# Side-chain changes in a minibinder against a HotDog domain protein

The target was an acyl-CoA thioesterase-like N-terminal HotDog domain-containing protein from Alphaproteobacteria: MDQALPEGFSPHVRKSPLTDPWEPLYAKPGADRLILGVRVRPEHCNSRNMPHGGFLAAMADNAMGLSLGVSLAGDGRESAGLVTVSLTLDYLGSAKLGQWLEFDTDFVKLGRSICFAEATVRADGQPIARARATFKVQAAKAAA

The starting design was a 76-residue minibinder: MSARRDRPPSSLMRRLSLPGRIAAAVRFVRQLVDQDPGITDEEVRAMFLQFGPAFVLDRRQARRARRQFERELAAR

Predicted complex (target, then binder):
């Protein structure tokens, strides 16, 4: 039985080969960022039916990269994209099948070459991980 | 309590004018489209509607951004 989506979420329109097998995925836009959401299903889990740490990391990285892209666009900067330089998660709690996960980028800092972001992962509103990452800004054109 | 509580609201987009926020949305979507040559016109329309509020655009303003994107594409 499908549960109703939390308010403001709709099917995430951006596709990628890594995340396509994990669909359906959802997005809720907030000022300056995009929050990603997903209902925990077996394909997201480890053998104990808890969201796999690598799944959480990949989703958090995706959410932070998208939100940084929004901020860069708002800052008038053109880029060819972002490349993850480092990604760190602290796993603070657990989640289980059927819970709603949100990946919310709540801090960004735009540098000239390096950008920083942090996100909180919540299961039914409870923090279960904190992520932080640095990204290199790919040059858009001009010099190349 | 610090006397230096002086920064404007945290939202970058709220400090921009409406034309500036529209331009930002167009810039963001253009970069996504450039990275994925398989994106359809229907998907582009969906992107503006879904991503619009990230640029503090309501539905009408998101449609304006999409039309601006389309005009710029046609002018190439």

The site on the target comprised a loop around Val13, two strands and their turn from Ala27 to Leu34, and a helix carrying Val70 and Gly74, followed by a loop leading to Gly81. The binder met it with an N-terminal loop and two helices.

Every structure here, like every gain, loss or tie, was a computational estimate rather than a measurement. Each round changed the parent sequence, meaning the best design up to that point.

## Met13 to Lys

Met13, in the binder's loop, packed on target Val70 and Gly74 and made a backbone hydrogen bond to target Asp32. Were the binder to take on Lys here, the predicted result would be weaker binding. Lys13 held no steady contact, and neighboring Leu12 also lost its bond to Asp32. A charged tip probably suited this nonpolar patch poorly.

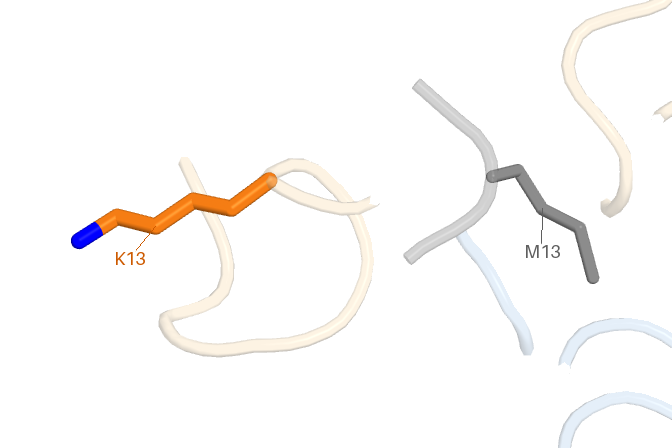
Met13 to Lys, with no target residue near enough to draw; close-ups show old side chains in gray, new ones in orange and target residues in blue. These views use one predicted model apiece and draw its polar contacts as dashes; the text counts only contacts that most of the models share.

## Ala54 to Asn

Ala54, on the binder's second helix, only grazed target Pro29, Gly30, Asp32, Arg33, Leu34 and Val70. Against the parent sequence, Asn was predicted to make a poorer binder. It hydrogen-bonded to the target backbone at Gly30, Asp32 and Arg33, but binder Met13 lost its bond to Asp32. The new bonds may not have repaid the cost of stripping water from an amide.

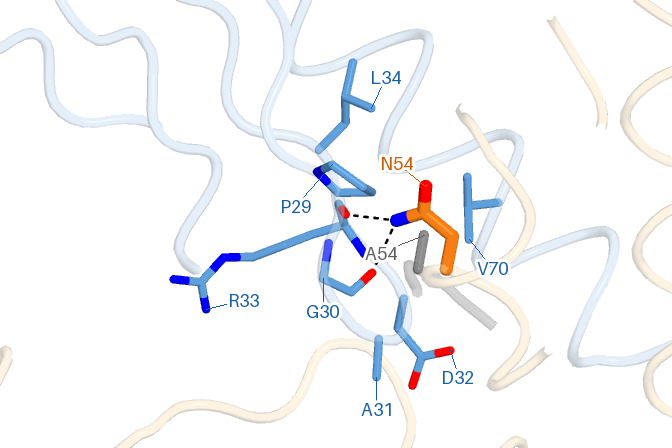
Ala54 to Asn, with target Pro29 through Leu34 and Val70.

## Met47 to Pro

Met47, on the second helix, packed on target Val13. In the prediction, Pro probably left the binder holding the target far less tightly. No reliable pose emerged. Proline lacks a backbone NH and may have distorted the helix.

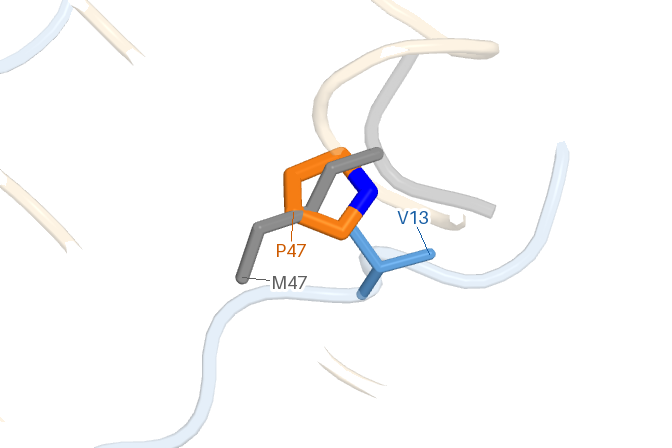
Met47 to Pro, laid onto the earlier pose beside target Val13.

## Arg27 to Gln and Phe28 to His

On the first helix, Arg27 hydrogen-bonded to the backbone of target Ala73 and lay against Gly76 and Glu78, while Phe28 covered target Gly69 and Val70. The short version for this pair: much worse predicted binding. The model found no dependable arrangement. Losing either arginine's reach or phenylalanine's nonpolar face could have been responsible.

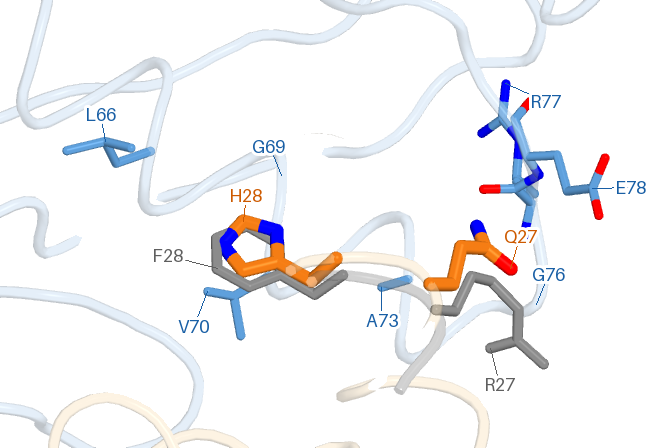
Arg27 to Gln and Phe28 to His, with target Gly69, Val70, Ala73 and Glu78.

## Gln50 to Leu

Gln50, on the second helix, hydrogen-bonded to target Ser10 and the backbone of Ser10, Pro11 and Val13. The modeled complex suggested that Leu greatly loosened binding. It packed on target Val13 and Ala27, but its hydrocarbon side chain could not replace those bonds, the likely reason for the loss.

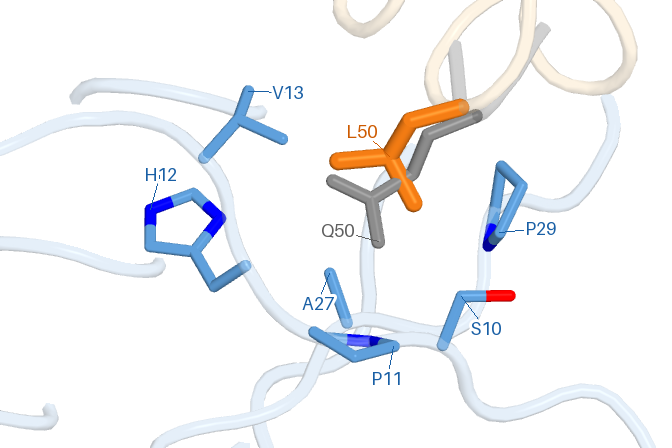
Gln50 to Leu, with target Ser10 through Val13 and Ala27.

## Ala24 to Thr

Ala24, on the first helix, rested on target Ala73. Were Thr to replace it, the expected result would be a large loss of binding. The variant had no convincing pose. A branched side chain may have crowded the closely approaching helices.

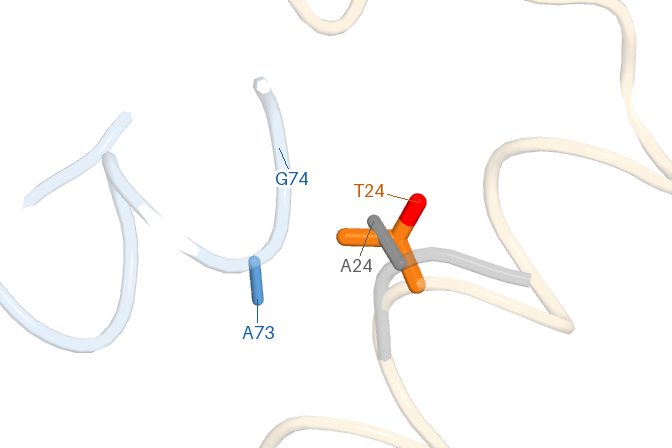
Ala24 to Thr, with target Ala73 and Gly74.

## Ser10 to Asp and Phe28 to Leu

Binder Ser10, in the loop, had no lasting contact, while Phe28 covered target Gly69 and Val70. Against the parent sequence, the pair was predicted to leave binding about the same. Asp10 merely brushed target Ala31, and Leu28 kept both of phenylalanine's partners, suggesting that an aromatic ring was not essential.

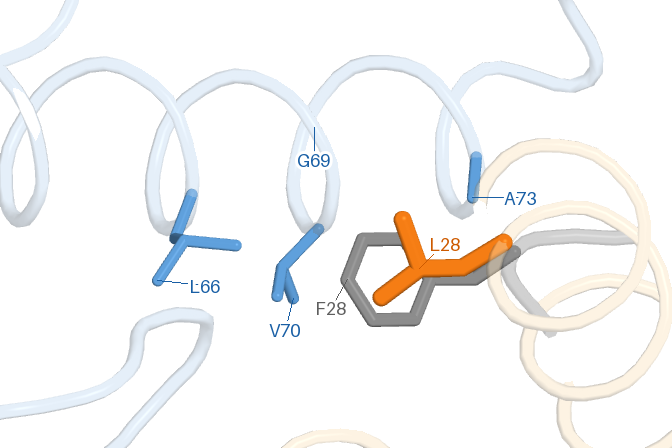
Phe28 to Leu, with target Leu66, Gly69, Val70 and Ala73.

## Ala54 to Val

Binder Ala54 sat loosely between the target's Pro29–Leu34 segment and Val70. Val probably left the binder gripping more tightly, according to the prediction. It packed on target Pro29, Asp32, Arg33, Leu34 and Val70, apparently filling spare room without burying a polar group as Asn had. This variant became the parent sequence.

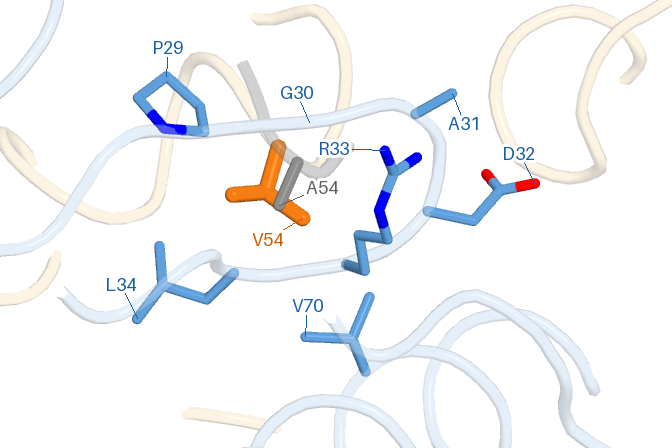
Ala54 to Val, with target Pro29 through Leu34 and Val70.

## Ser11 to Lys and Leu12 to Tyr

In the binder's loop, Ser11 skimmed target Ala31 and Asp32, while Leu12 touched target Gly74 and bonded to Asp32 through its backbone. The short version: likely much worse binding in the model. Both new residues made backbone bonds to Asp32, and Tyr12 also reached target Ser71, Asp75 and Leu110. However, binder Met13 left target Val70, and binder Arg7 approached the like-charged target Arg33. Either change might have shifted the loop.

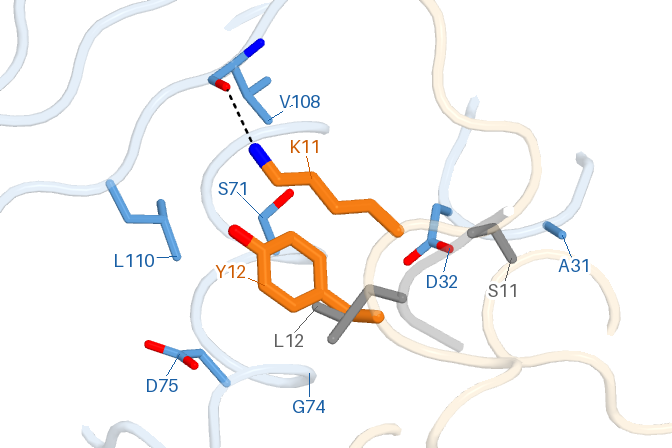
Ser11 to Lys and Leu12 to Tyr, with target Asp32, Ser71, Gly74, Asp75 and Leu110.

## Val54 to Ala and Phe55 to Arg

Binder Val54 nestled between the target's strands and Val70, which Phe55 also touched. The modeling suggested that this pair sharply loosened binding. No trustworthy pose remained. Since the starting design had docked with Ala54, the collapse pointed to Arg55, probably because it brought charge to a nonpolar contact.

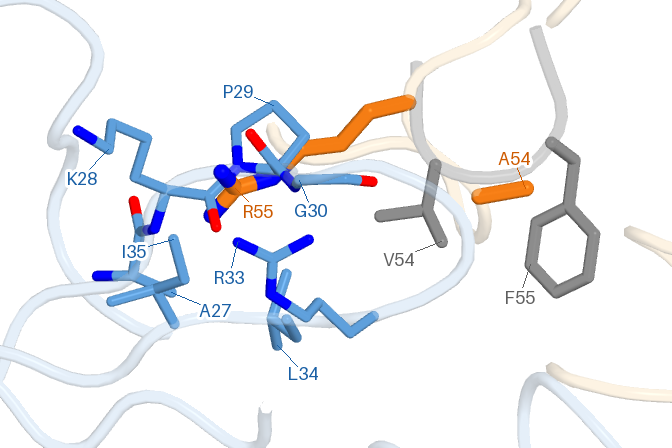
Val54 to Ala and Phe55 to Arg, laid onto the earlier pose near target Pro29, Arg33 and Leu34.

## Asp6 to Ser and Arg7 to Gly

Neither of these binder loop residues touched the target consistently. Were the binder to take on both changes, the computed result would be essentially unchanged binding. The replacements also stayed clear, as expected for positions outside the interface.

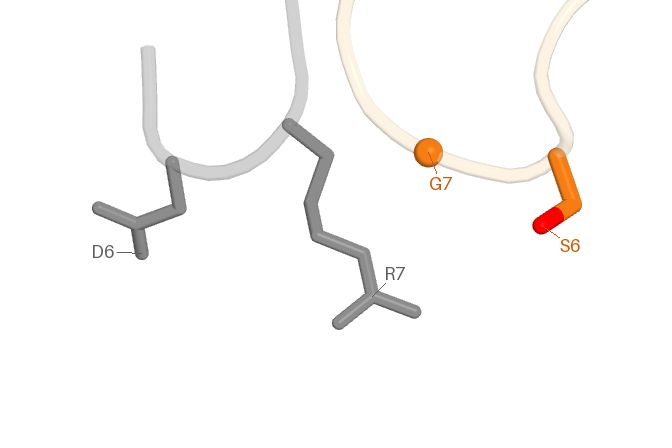
Asp6 to Ser and Arg7 to Gly, with no target residue close enough to show.

## Arg5 to Pro

Arg5, in the same loop, had no regular target partner. Against the parent sequence, Pro was predicted to give a comparable binder. It found no partner either, and a loop presumably accommodated proline more easily than a helix had.

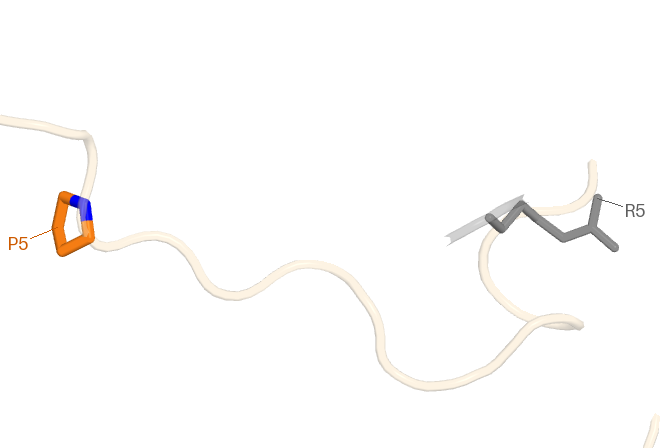
Arg5 to Pro, with no target residue within drawing range.

## Arg5 to Phe and Met47 to Leu

Binder Arg5 lay away from the target, and Met47 touched target Val13. This pair probably left the modeled binder holding just as tightly. Phe5 made no steady contact, while Leu47 stayed on Val13, apparently an adequate nonpolar substitute.

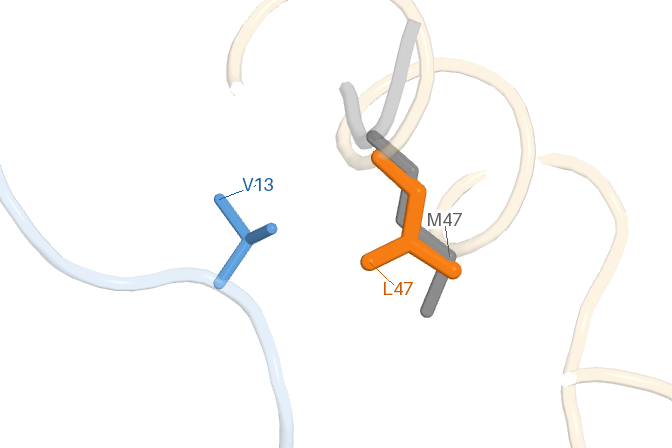
Met47 to Leu, with target Val13.

## Gln50 to Ile

Binder Gln50 now hydrogen-bonded to target Ser10 and His12 and the backbone of Pro11 and Val13. The short version for Ile: far worse predicted binding. It scarcely reached the target loop. As with Leu, losing the amide's hydrogen bonds was the likely cause.

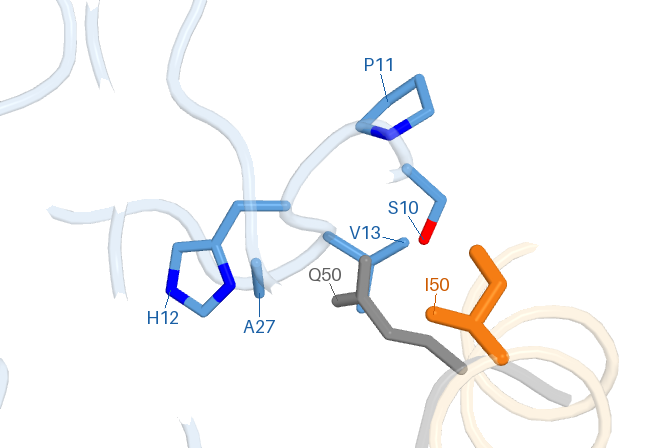
Gln50 to Ile, with target Ser10 through Val13 and Ala27.

## Gln35 to Glu

Gln35, on the first helix, hydrogen-bonded to target Arg14. The modeled complex suggested that Glu did not appreciably change binding. It formed a salt bridge with Arg14, packed on target Gly81 and bonded to the backbone of target Leu82. The cost of desolvating a charge may have offset these gains.

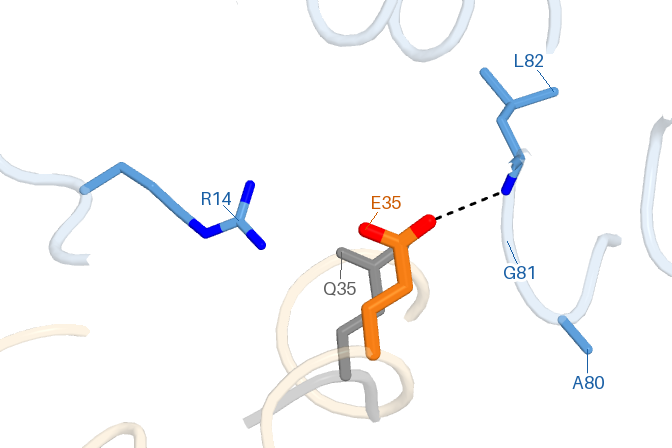
Gln35 to Glu, with target Arg14, Ala80, Gly81 and Leu82.

## Asp6 to Ser and Met47 to His

Binder Asp6 had no steady contact, and Met47 rested on target Val13. Were the binder to take on both changes, the predicted result would be improved binding. Ser6 stayed clear, while His47 packed on target Val13 and Arg14. Binder Gln35 traded Arg14 for the backbone of target Ala80. Histidine's wider contact was a plausible explanation, though neither change was tested alone. Both entered the parent sequence.

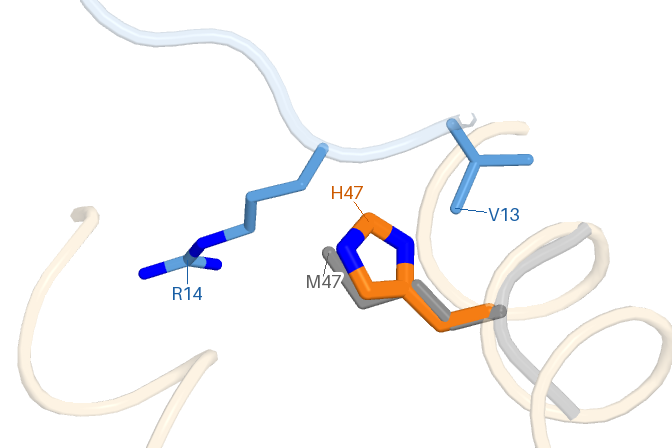
Met47 to His, with target Val13 and Arg14.

## Gln31 to Met and His47 to Asp

Gln31, on the first helix, touched target Gly81, and His47 lay against target Val13 and Arg14. Against the parent sequence, the pair was predicted to bind about equally well. Met31 added target Gly69, while Asp47 gave up Val13 but formed a salt bridge with Arg14. Gains and losses may have balanced, so the parent sequence stood.

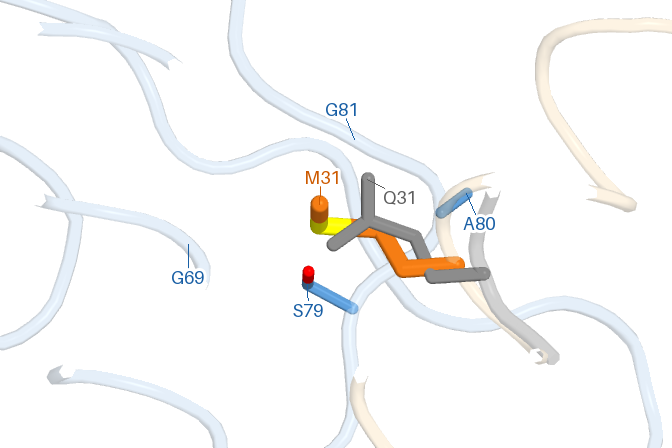
Gln31 to Met, with target Gly69, Ser79, Ala80 and Gly81.

## The final design

The best design overall carried Asp6 to Ser, Met47 to His and Ala54 to Val: MSARRSRPPSSLMRRLSLPGRIAAAVRFVRQLVDQDPGITDEEVRAHFLQFGPVFVLDRRQARRARRQFERELAAR

It was predicted to bind far better than the starting design, with a confidently modeled interface.

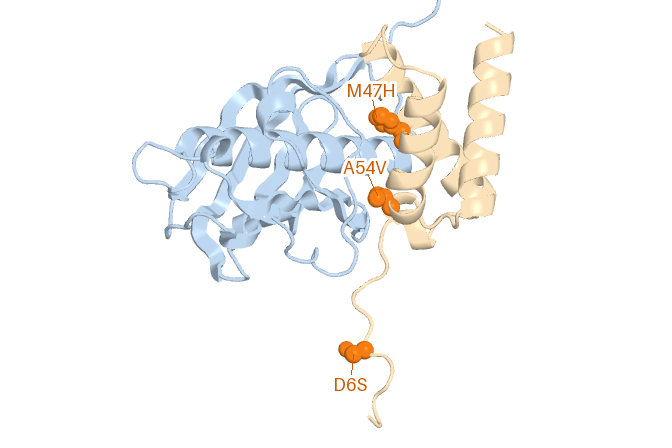
The final complex, with the target pale blue, the binder pale orange and the changed side chains as orange spheres.

## What the target wanted

The predictions favored nonpolar side chains around target Val70: Met13, Phe or Leu at 28, Phe55, and a compact Val54 beside the target's strands. They favored a small Ala24 near target Ala73 and the hydrogen-bonding amide of Gln50 against the target's Pro11–Val13 loop. Position 47 accommodated His, Leu or Asp, each touching target Val13 or Arg14, with His in the best design. The binder's loop at 11 to 13 held target Asp32, and binder Arg27 and Arg30 paired with target Glu78. Binder positions 5 to 7 appeared permissive.

The predictions disfavored positive charge at 13 or 55, Asn at 54, Thr at 24, proline at 47 and aliphatic replacements for Gln50. The paired changes at 11 and 12, and Gln27 with His28, also fared badly. Extra hydrogen bonds or salt bridges did not by themselves ensure better predicted binding.